Student: The target is a DUF5659 domain-containing protein from the Microgenomates group.

Target sequence: MKMQDEYFKTSDICLAAFLLTKGINFVGINKDSSKRATFLFTRNNECQSLVDDFSQMQASVEPLSFHNAMKRLKQLLYLNG

Starting nanobody: QVQLQESGGGLVQAGGSLRLSCAASGRTSSVFLAGWFRQAPGKEREFVAAVFLSIGNTYNADSVKGRFTISRDNAKNTVSLQMNSLKPEDTAVYYCAAVSFRPGSGDILTYWGQGTQVTVSS

Co-folded model of the target and the binder:
């Protein structure tokens, strides 16, 4: 309840990597017993604006930064060091 | 930018317990994940346990599950590892690690402590 109110949540690693490359504060990964991962970010107007841009196919990123963000989020999912 | 200092290592008999502590200082506000790794002589460094600092979720390597418990105290900027039922194979240098994102670039920065020796005698 409060965690959902305070944090923006997504299971879409592509959206998560986009938010990360745009500098939205990353809070963590919630991975429950079903192994479904949810990426958590600080919820604010900037985050919401970026999410809207992404959903409308209006987003842009620097390609290497986005690739690295994807790679890092995948590493965090598995905690393989 | 972030300094980590481990403490609590030492010599202990098999079956015993030990509590490691890691104190963080510097620019810690962007650190979102902290944990412990260990390295025995001649072996590769291996993951032990981690905690997401804001939400408190924890993860343990299979080899220590049920025996080691990671915890954090955000007010003190510390992360601790309670190690119970210690075995000789737990002998290693234990390193504290903290992870943040480089502002504005999406890169991950990992900070490491100097390490603390844990030796478990049979």
């Amino acid at each position: 309840m409060k965690m959902q109110d305070e944090y923006f949540k997504t299971s879409d690693i592509c959206l998560a990597a986009f938010l990360l490359t745009k500098g939205i504060n990353f809070v963590g990964i919630n991975k429950d017993s079903s192994k479904r991962a949810t990426f958590l970010f600080t919820r604010n107007n900037e985050c919401q604006s970026l999410v809207d841009d992404f959903s409308q196919m209006q987003a842009s990123v620097e390609p290497l930064s986005f690739h690295n963000a994807m790679k890092r989020l995948k590493q965090l999912l598995y905690l393989n060091g | 930018q972030v300094q980590l200092q481990e403490s609590g290592g030492g010599l202990v008999q098999a079956g015993g317990s030990l509590r490691l502590s890691c104190a963080a200082s510097g620019r810690t506000s962007s650190v979102f994940l902290a944990g412990w790794f260990r390295q025995a002589p001649g072996k590769e460094r291996e993951f032990v346990a981690a905690v997401f600092l804001s939400i408190g979720n924890t993860y343990n390597a299979d080899s220590v599950k049920g025996r080691f418990t990671i915890s954090r105290d955000n007010a003190k900027n510390t992360v601790s590892l309670q190690m119970n039922s210690l075995k000789p194979e737990d002998t290693a240098v234990y390193y504290c690690a903290a992870v943040s994102f480089r502002p504005g670039s999406g890169d991950i920065l990992t900070y490491w402590g100097q390490g603390t020796q844990v030796t478990v005698s049979s």

Tutor: Every structure and binding outcome here comes from prediction, and none is measured.

Student: Does Gly106→Arg in the binder's CDR3 damage binding to the target?

Tutor: It does; predicted binding suffers. Gly106 only grazes the target's Leu20, and with arginine there the complex has no reliable pose. A long, charged side chain may be a poor neighbour for that leucine. The starting nanobody remains the working design.

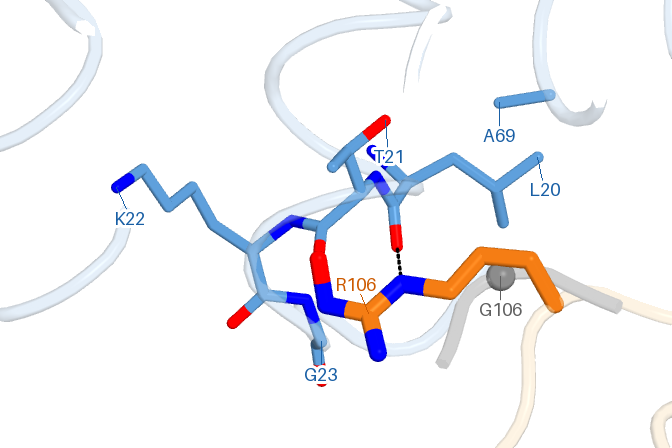
Gly106→Arg near target Leu20, Thr21 and Ala69, with the old residue gray, the new one orange and the target's residues blue. Dashes in these pictures mark polar contacts in a single prediction; the text goes by what most predictions agree on, which may be fewer bonds.

Student: Is there any binding benefit from Leu33→Phe + Phe52→Trp?

Tutor: None; the pair is a predicted liability. Leu33 in CDR1 brushes target Leu76 and Leu79, while Phe52 in CDR2 lies against Gly28 and Ile29 on a target strand. With both enlarged, the binder cannot be placed with confidence. Crowding is plausible, but either change could be responsible.

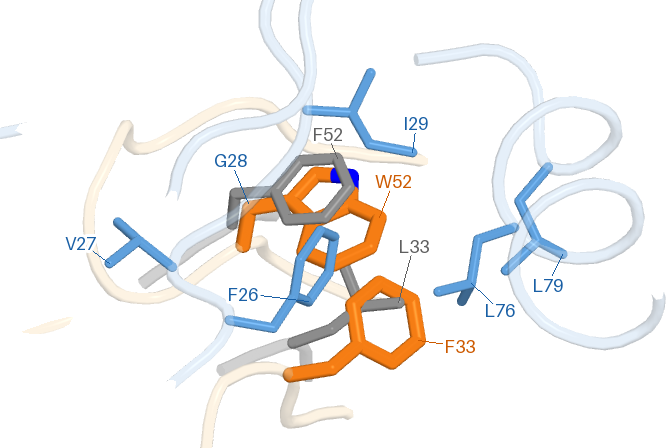
Leu33→Phe + Phe52→Trp with target Gly28, Ile29, Leu76 and Leu79.

Student: What would you anticipate from Phe101→Leu + Asp107→Trp, both in CDR3?

Tutor: A decline in predicted binding. Phe101 rests on the target's hydrophobic Leu20 and Phe26, and Asp107 hardly reaches target Asn68. The design yields no trustworthy pose, so I cannot separate the loss of one ring from the addition of a bulkier one elsewhere.

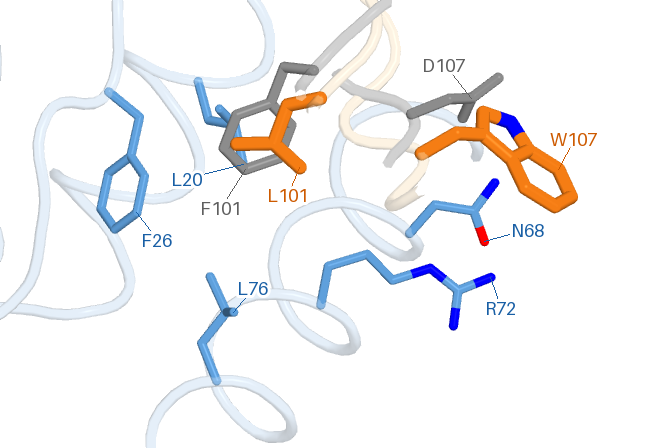
Phe101→Leu + Asp107→Trp with target Leu20, Phe26, Asn68 and Arg72.

Student: Would Asn57→Leu + Gly106→Tyr bind less well than the working design?

Tutor: Yes, it is expected to bind less well. Asn57 in CDR2 hydrogen-bonds to target Asn30, which a leucine side chain cannot do, and tyrosine adds a large ring where glycine skims target Leu20. Either could matter, and the new arrangement is too uncertain to interpret.

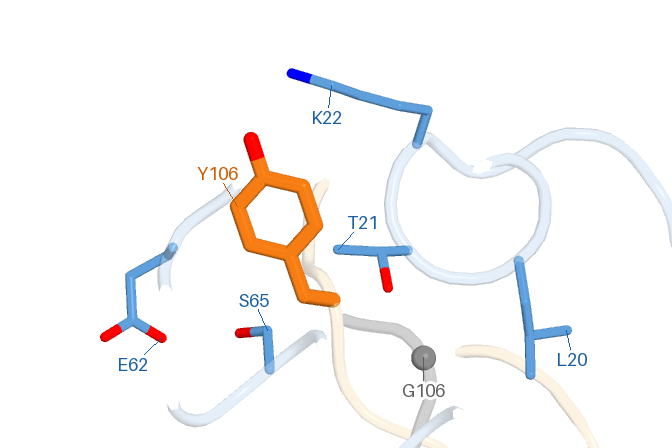
The Gly106→Tyr change near target Leu20, Thr21 and Ser65.

Student: Assess whether Gly106→Val damages binding.

Tutor: It doesn't; predicted binding is stable. Valine settles against target Leu20, Asn68 and Ala69. In CDR2, Ile55 also reaches target Gly28, and Asn57 hydrogen-bonds to the backbone of target Ile29. A compact nonpolar side chain apparently fits at 106, but the added contacts bring no clear gain, so the working design keeps glycine.

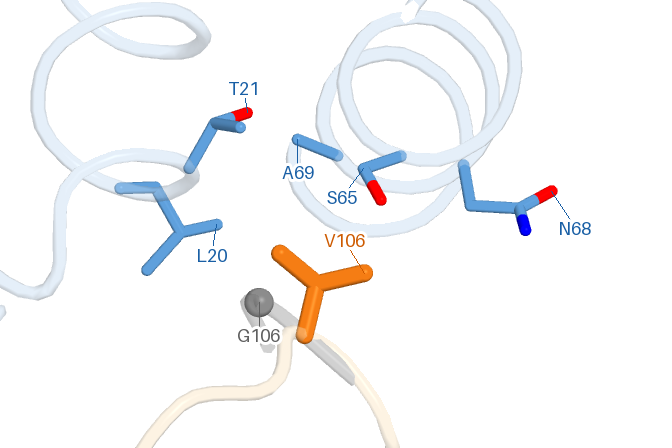
Gly106→Val with target Leu20, Asn68 and Ala69.

Student: Any benefit from Phe101→Ala + Gly106→Arg?

Tutor: None; modelled binding is far worse, with no dependable pose. Alanine removes the ring that meets target Leu20 and Phe26, and arginine at 106 is already unfavorable alone. The steeper fall with both suggests that Phe101 matters.

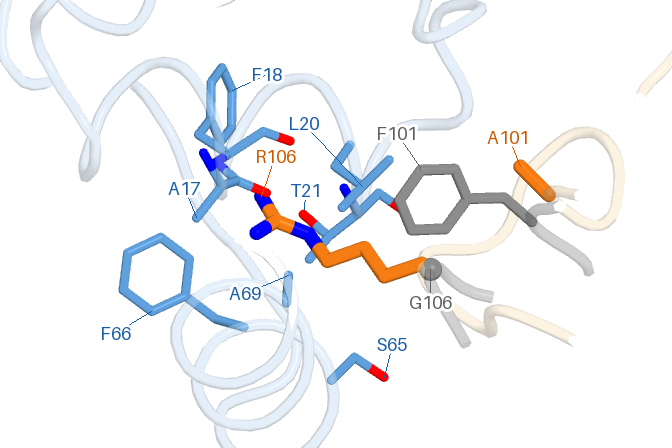
Phe101→Ala + Gly106→Arg laid onto the earlier design's pose, near target Leu20, Ser65 and Ala69.

Student: If you tried Ile108→Phe, what outcome would you anticipate?

Tutor: An improvement in predicted binding. Ile108 in CDR3 leans on Arg72 of a target helix; phenylalanine keeps that contact and extends to target Leu76, one turn along. The broad ring probably spans the two side chains better. Nearby, binder Asp107 gains a salt bridge to target Arg72, and Gly106 forms a hydrogen bond with target Ala69, backbone to backbone. Phe108 joins the working design.

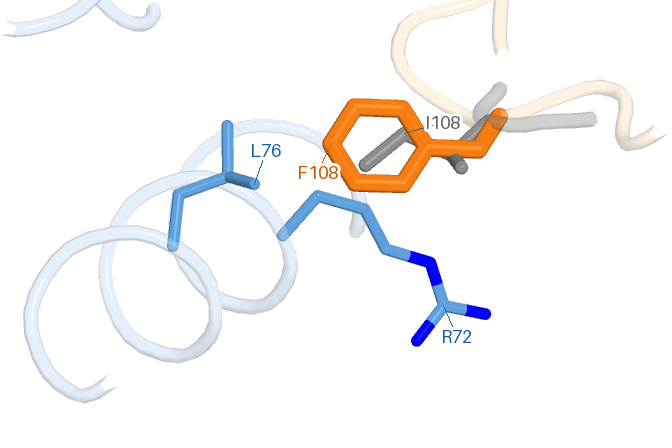
Ile108→Phe with target Arg72 and Leu76.

Student: Would the Tyr59→Arg variant bind less well than that?

Tutor: No, it is predicted to bind about as well. Tyr59 in CDR2 touches target Leu79 in the working design. Arginine adds target Asn80 and Gly81, but brings its positive charge close to target Lys31. Elsewhere, Phe101 meets target Asn25 and the Gly104 backbone hydrogen-bonds to target Ser65, while Asn57 loses its bond to target Asn30. Gains and costs may cancel, and tyrosine stays.

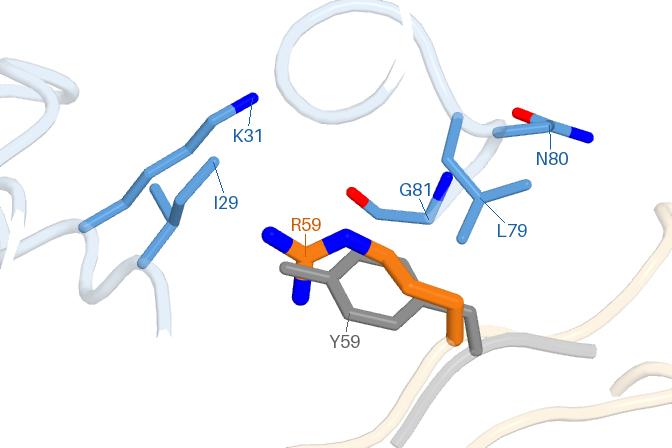
Tyr59→Arg with target Lys31, Leu79, Asn80 and Gly81.

Student: Does Phe52→Ile damage binding?

Tutor: It does; predicted binding suffers badly. The phenylalanine ring covers target Gly28 and Ile29, and with isoleucine no convincing complex emerges. Glycine leaves a strand's backbone exposed, so a flat ring probably lies there better than a branched side chain, even a hydrophobic one.

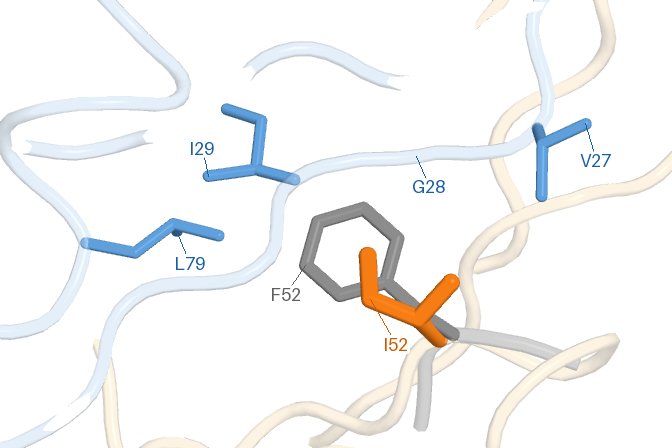
Phe52→Ile with target Val27, Gly28 and Ile29.

Student: Is there any benefit from Ser54→Arg + Ile55→Leu in CDR2?

Tutor: Yes, a predicted benefit. Ser54 scarcely meets target Tyr7 and Val27, whereas arginine lies against Val27. Ile55 contacts target Leu40, and leucine adds target Tyr7, Val27 and Gly28. Wider coverage of these strands seems to outweigh the loss of Asn57's hydrogen bond to target Asn30. Neither change can be credited alone, and both enter the working design.

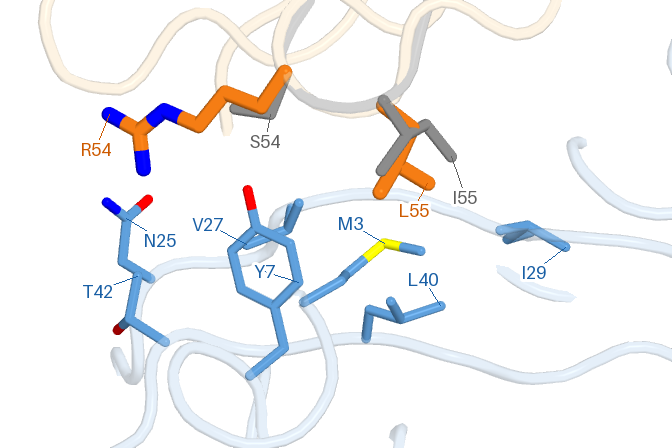
Ser54→Arg + Ile55→Leu with target Tyr7, Val27 and Leu40.

Student: What would you expect from Phe101→Gly?

Tutor: A decline in computed binding. In the working design, the ring sits against target Leu20 and Gly23, while glycine makes no lasting contact with the target. This single change supports the idea that the ring supplies useful hydrophobic packing, though glycine may also loosen the loop.

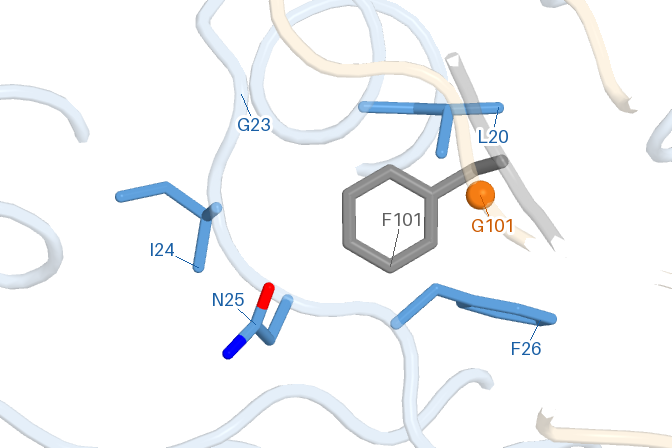
Phe101→Gly with target Leu20, Gly23 and Phe26.

Student: Would Phe52→Tyr bind less well than the working design?

Tutor: No, it is predicted to bind better. Phenylalanine contacts target Gly28 and Ile29; tyrosine stays over Gly28 and trades Ile29 for target Asn80, to which it also hydrogen-bonds. Binder Phe101 gains target Arg72 and Leu76 as well. The likely advantage is keeping the flat ring while adding a hydroxyl with a polar partner in reach. Tyr52 is carried forward.

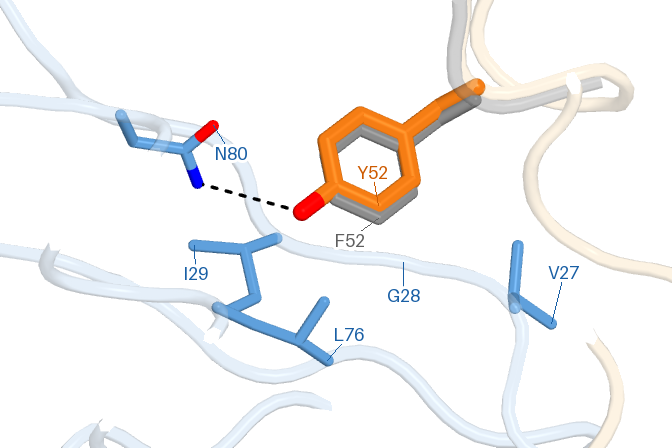
Phe52→Tyr with target Gly28, Ile29 and Asn80.

Student: Assess whether Phe101→Tyr + Asp107→Gln harms binding.

Tutor: It does; modelled binding suffers. Phe101 nestles among target Leu20, Phe26, Arg72 and Leu76, but tyrosine leaves them to touch and hydrogen-bond with target Asn25. Neutral Gln107 gives up the salt bridge to target Arg72 and rests on target Asn68. Binder Arg54 also exchanges a salt bridge with target Glu6 for a hydrogen bond to target Thr42. The new contacts seem not to repay the lost packing and charge pairs, though each change's share is unknown.

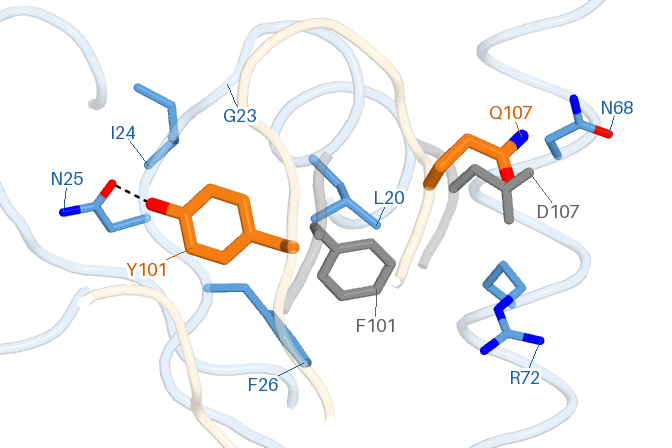
Phe101→Tyr + Asp107→Gln with target Asn25, Phe26, Asn68 and Arg72.

Student: Any binding benefit from Tyr52→Ala + Gly106→Tyr?

Tutor: None; it is a severe predicted liability. Alanine strips away the ring on target Gly28 and the hydrogen bond to target Asn80. Tyrosine adds bulk where Gly106 just skirts the target helix at Ser65, Asn68, Ala69 and Arg72. No credible pose results, and both changes are suspects.

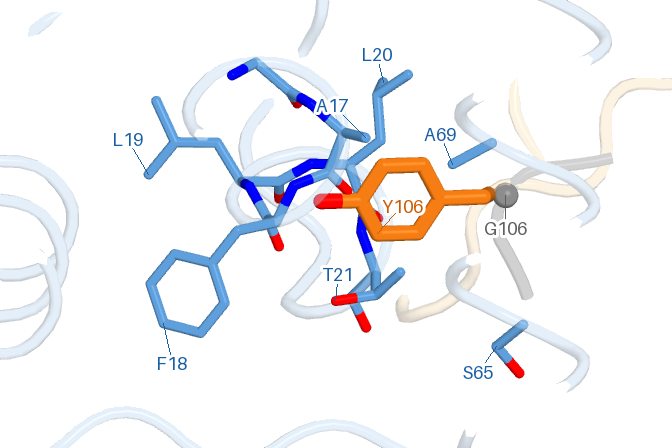
The Gly106→Tyr change laid onto the earlier design's pose, near target Leu20, Ser65 and Ala69.

Student: If you tried Gly104→Ala + Asp107→Ile in CDR3, what would you anticipate?

Tutor: Weaker predicted binding. Gly104 lightly touches target Leu20, Thr21, Gly23 and Ser65, and Asp107 pairs with target Arg72; neither replacement holds a consistent contact. Framework Phe47 also loses target Leu79, and Arg54 loses target Glu6, despite some new packing elsewhere. Removing the negative charge is a plausible cause, but alanine could also alter the loop's shape.

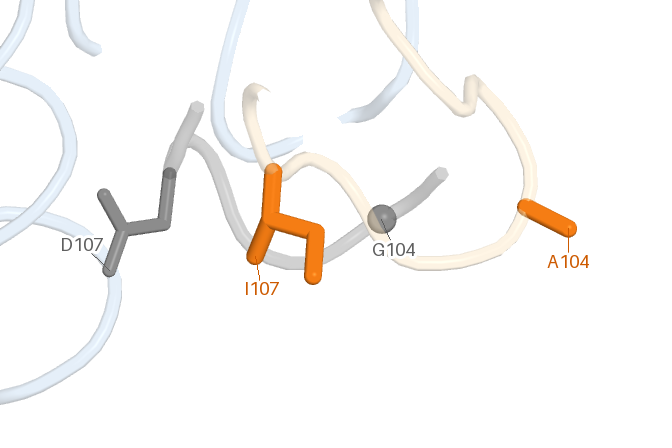
Gly104→Ala + Asp107→Ile, with the old binder laid onto the new pose and no target residue close enough to draw.

Student: Would the Ser105→Gln variant bind less well?

Tutor: Yes, less well by prediction. At this CDR3 position, serine and glutamine both make only glancing contact with target Ser65 and Asn68, so the local contacts don't explain it. Phe101 does lose target Phe26, Arg72 and Leu76, which hints at a loop shift, although Tyr52, Asp107 and Phe108 gain some packing.

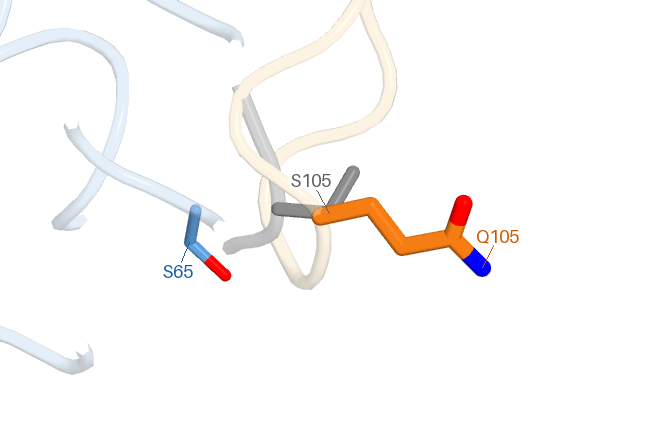
Ser105→Gln beside target Ser65.

Student: Does Leu55→Asp damage binding?

Tutor: It does; predicted binding falls sharply. Leucine covers target Tyr7, Val27 and Gly28, and with aspartate the binder's placement becomes uncertain. A short, charged side chain probably pays to shed its water on this largely nonpolar patch and gets little packing in return.

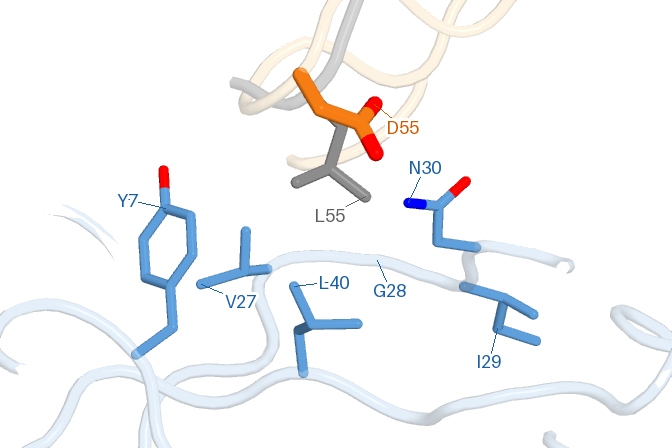
Leu55→Asp laid onto the earlier design's pose, with target Tyr7, Val27 and Gly28.

Student: Which design comes out best overall?

Tutor: The one carrying Phe52→Tyr + Ser54→Arg + Ile55→Leu + Ile108→Phe. It is predicted to bind far better than the starting nanobody, and its interface is modelled with confidence.

Its sequence: QVQLQESGGGLVQAGGSLRLSCAASGRTSSVFLAGWFRQAPGKEREFVAAVYLRLGNTYNADSVKGRFTISRDNAKNTVSLQMNSLKPEDTAVYYCAAVSFRPGSGDFLTYWGQGTQVTVSS

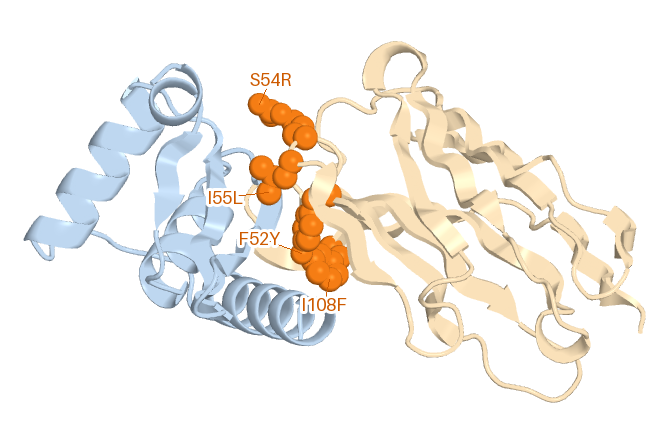
The whole final complex, with the target pale blue, the binder pale orange and the side chains that differ from the start as orange spheres.

Student: So what does this target want from a binder?

Tutor: The predictions favor aromatic and hydrophobic packing across its strands and helices, supported by matched polar groups. In CDR2, that means a flat ring at 52 over target Gly28, preferably tyrosine, which also bonds to target Asn80. Leucine at 55 and arginine at 54 are favored together, the first covering target Tyr7 and Val27 and the second pairing with target Glu6. Asn57 bonds to the backbone of target Ile29, while position 59 accepts tyrosine or arginine.

In CDR3, they favor phenylalanine at both 101 and 108, sharing target Arg72 and Leu76, with Phe101 also reaching target Leu20 and Phe26. Asp107 complements target Arg72, though it is never changed alone. Binder Phe32, on target Phe26 and Leu76, and binder Phe47, on target Leu79, complete the surface, but alternatives there are untested.

The predictions argue against losing the ring at 52 or 101, and against aspartate at 55, glutamine at 105 and arginine at 106. Tyrosine at 106 is suspect too, so that position is best kept compact, as glycine or valine.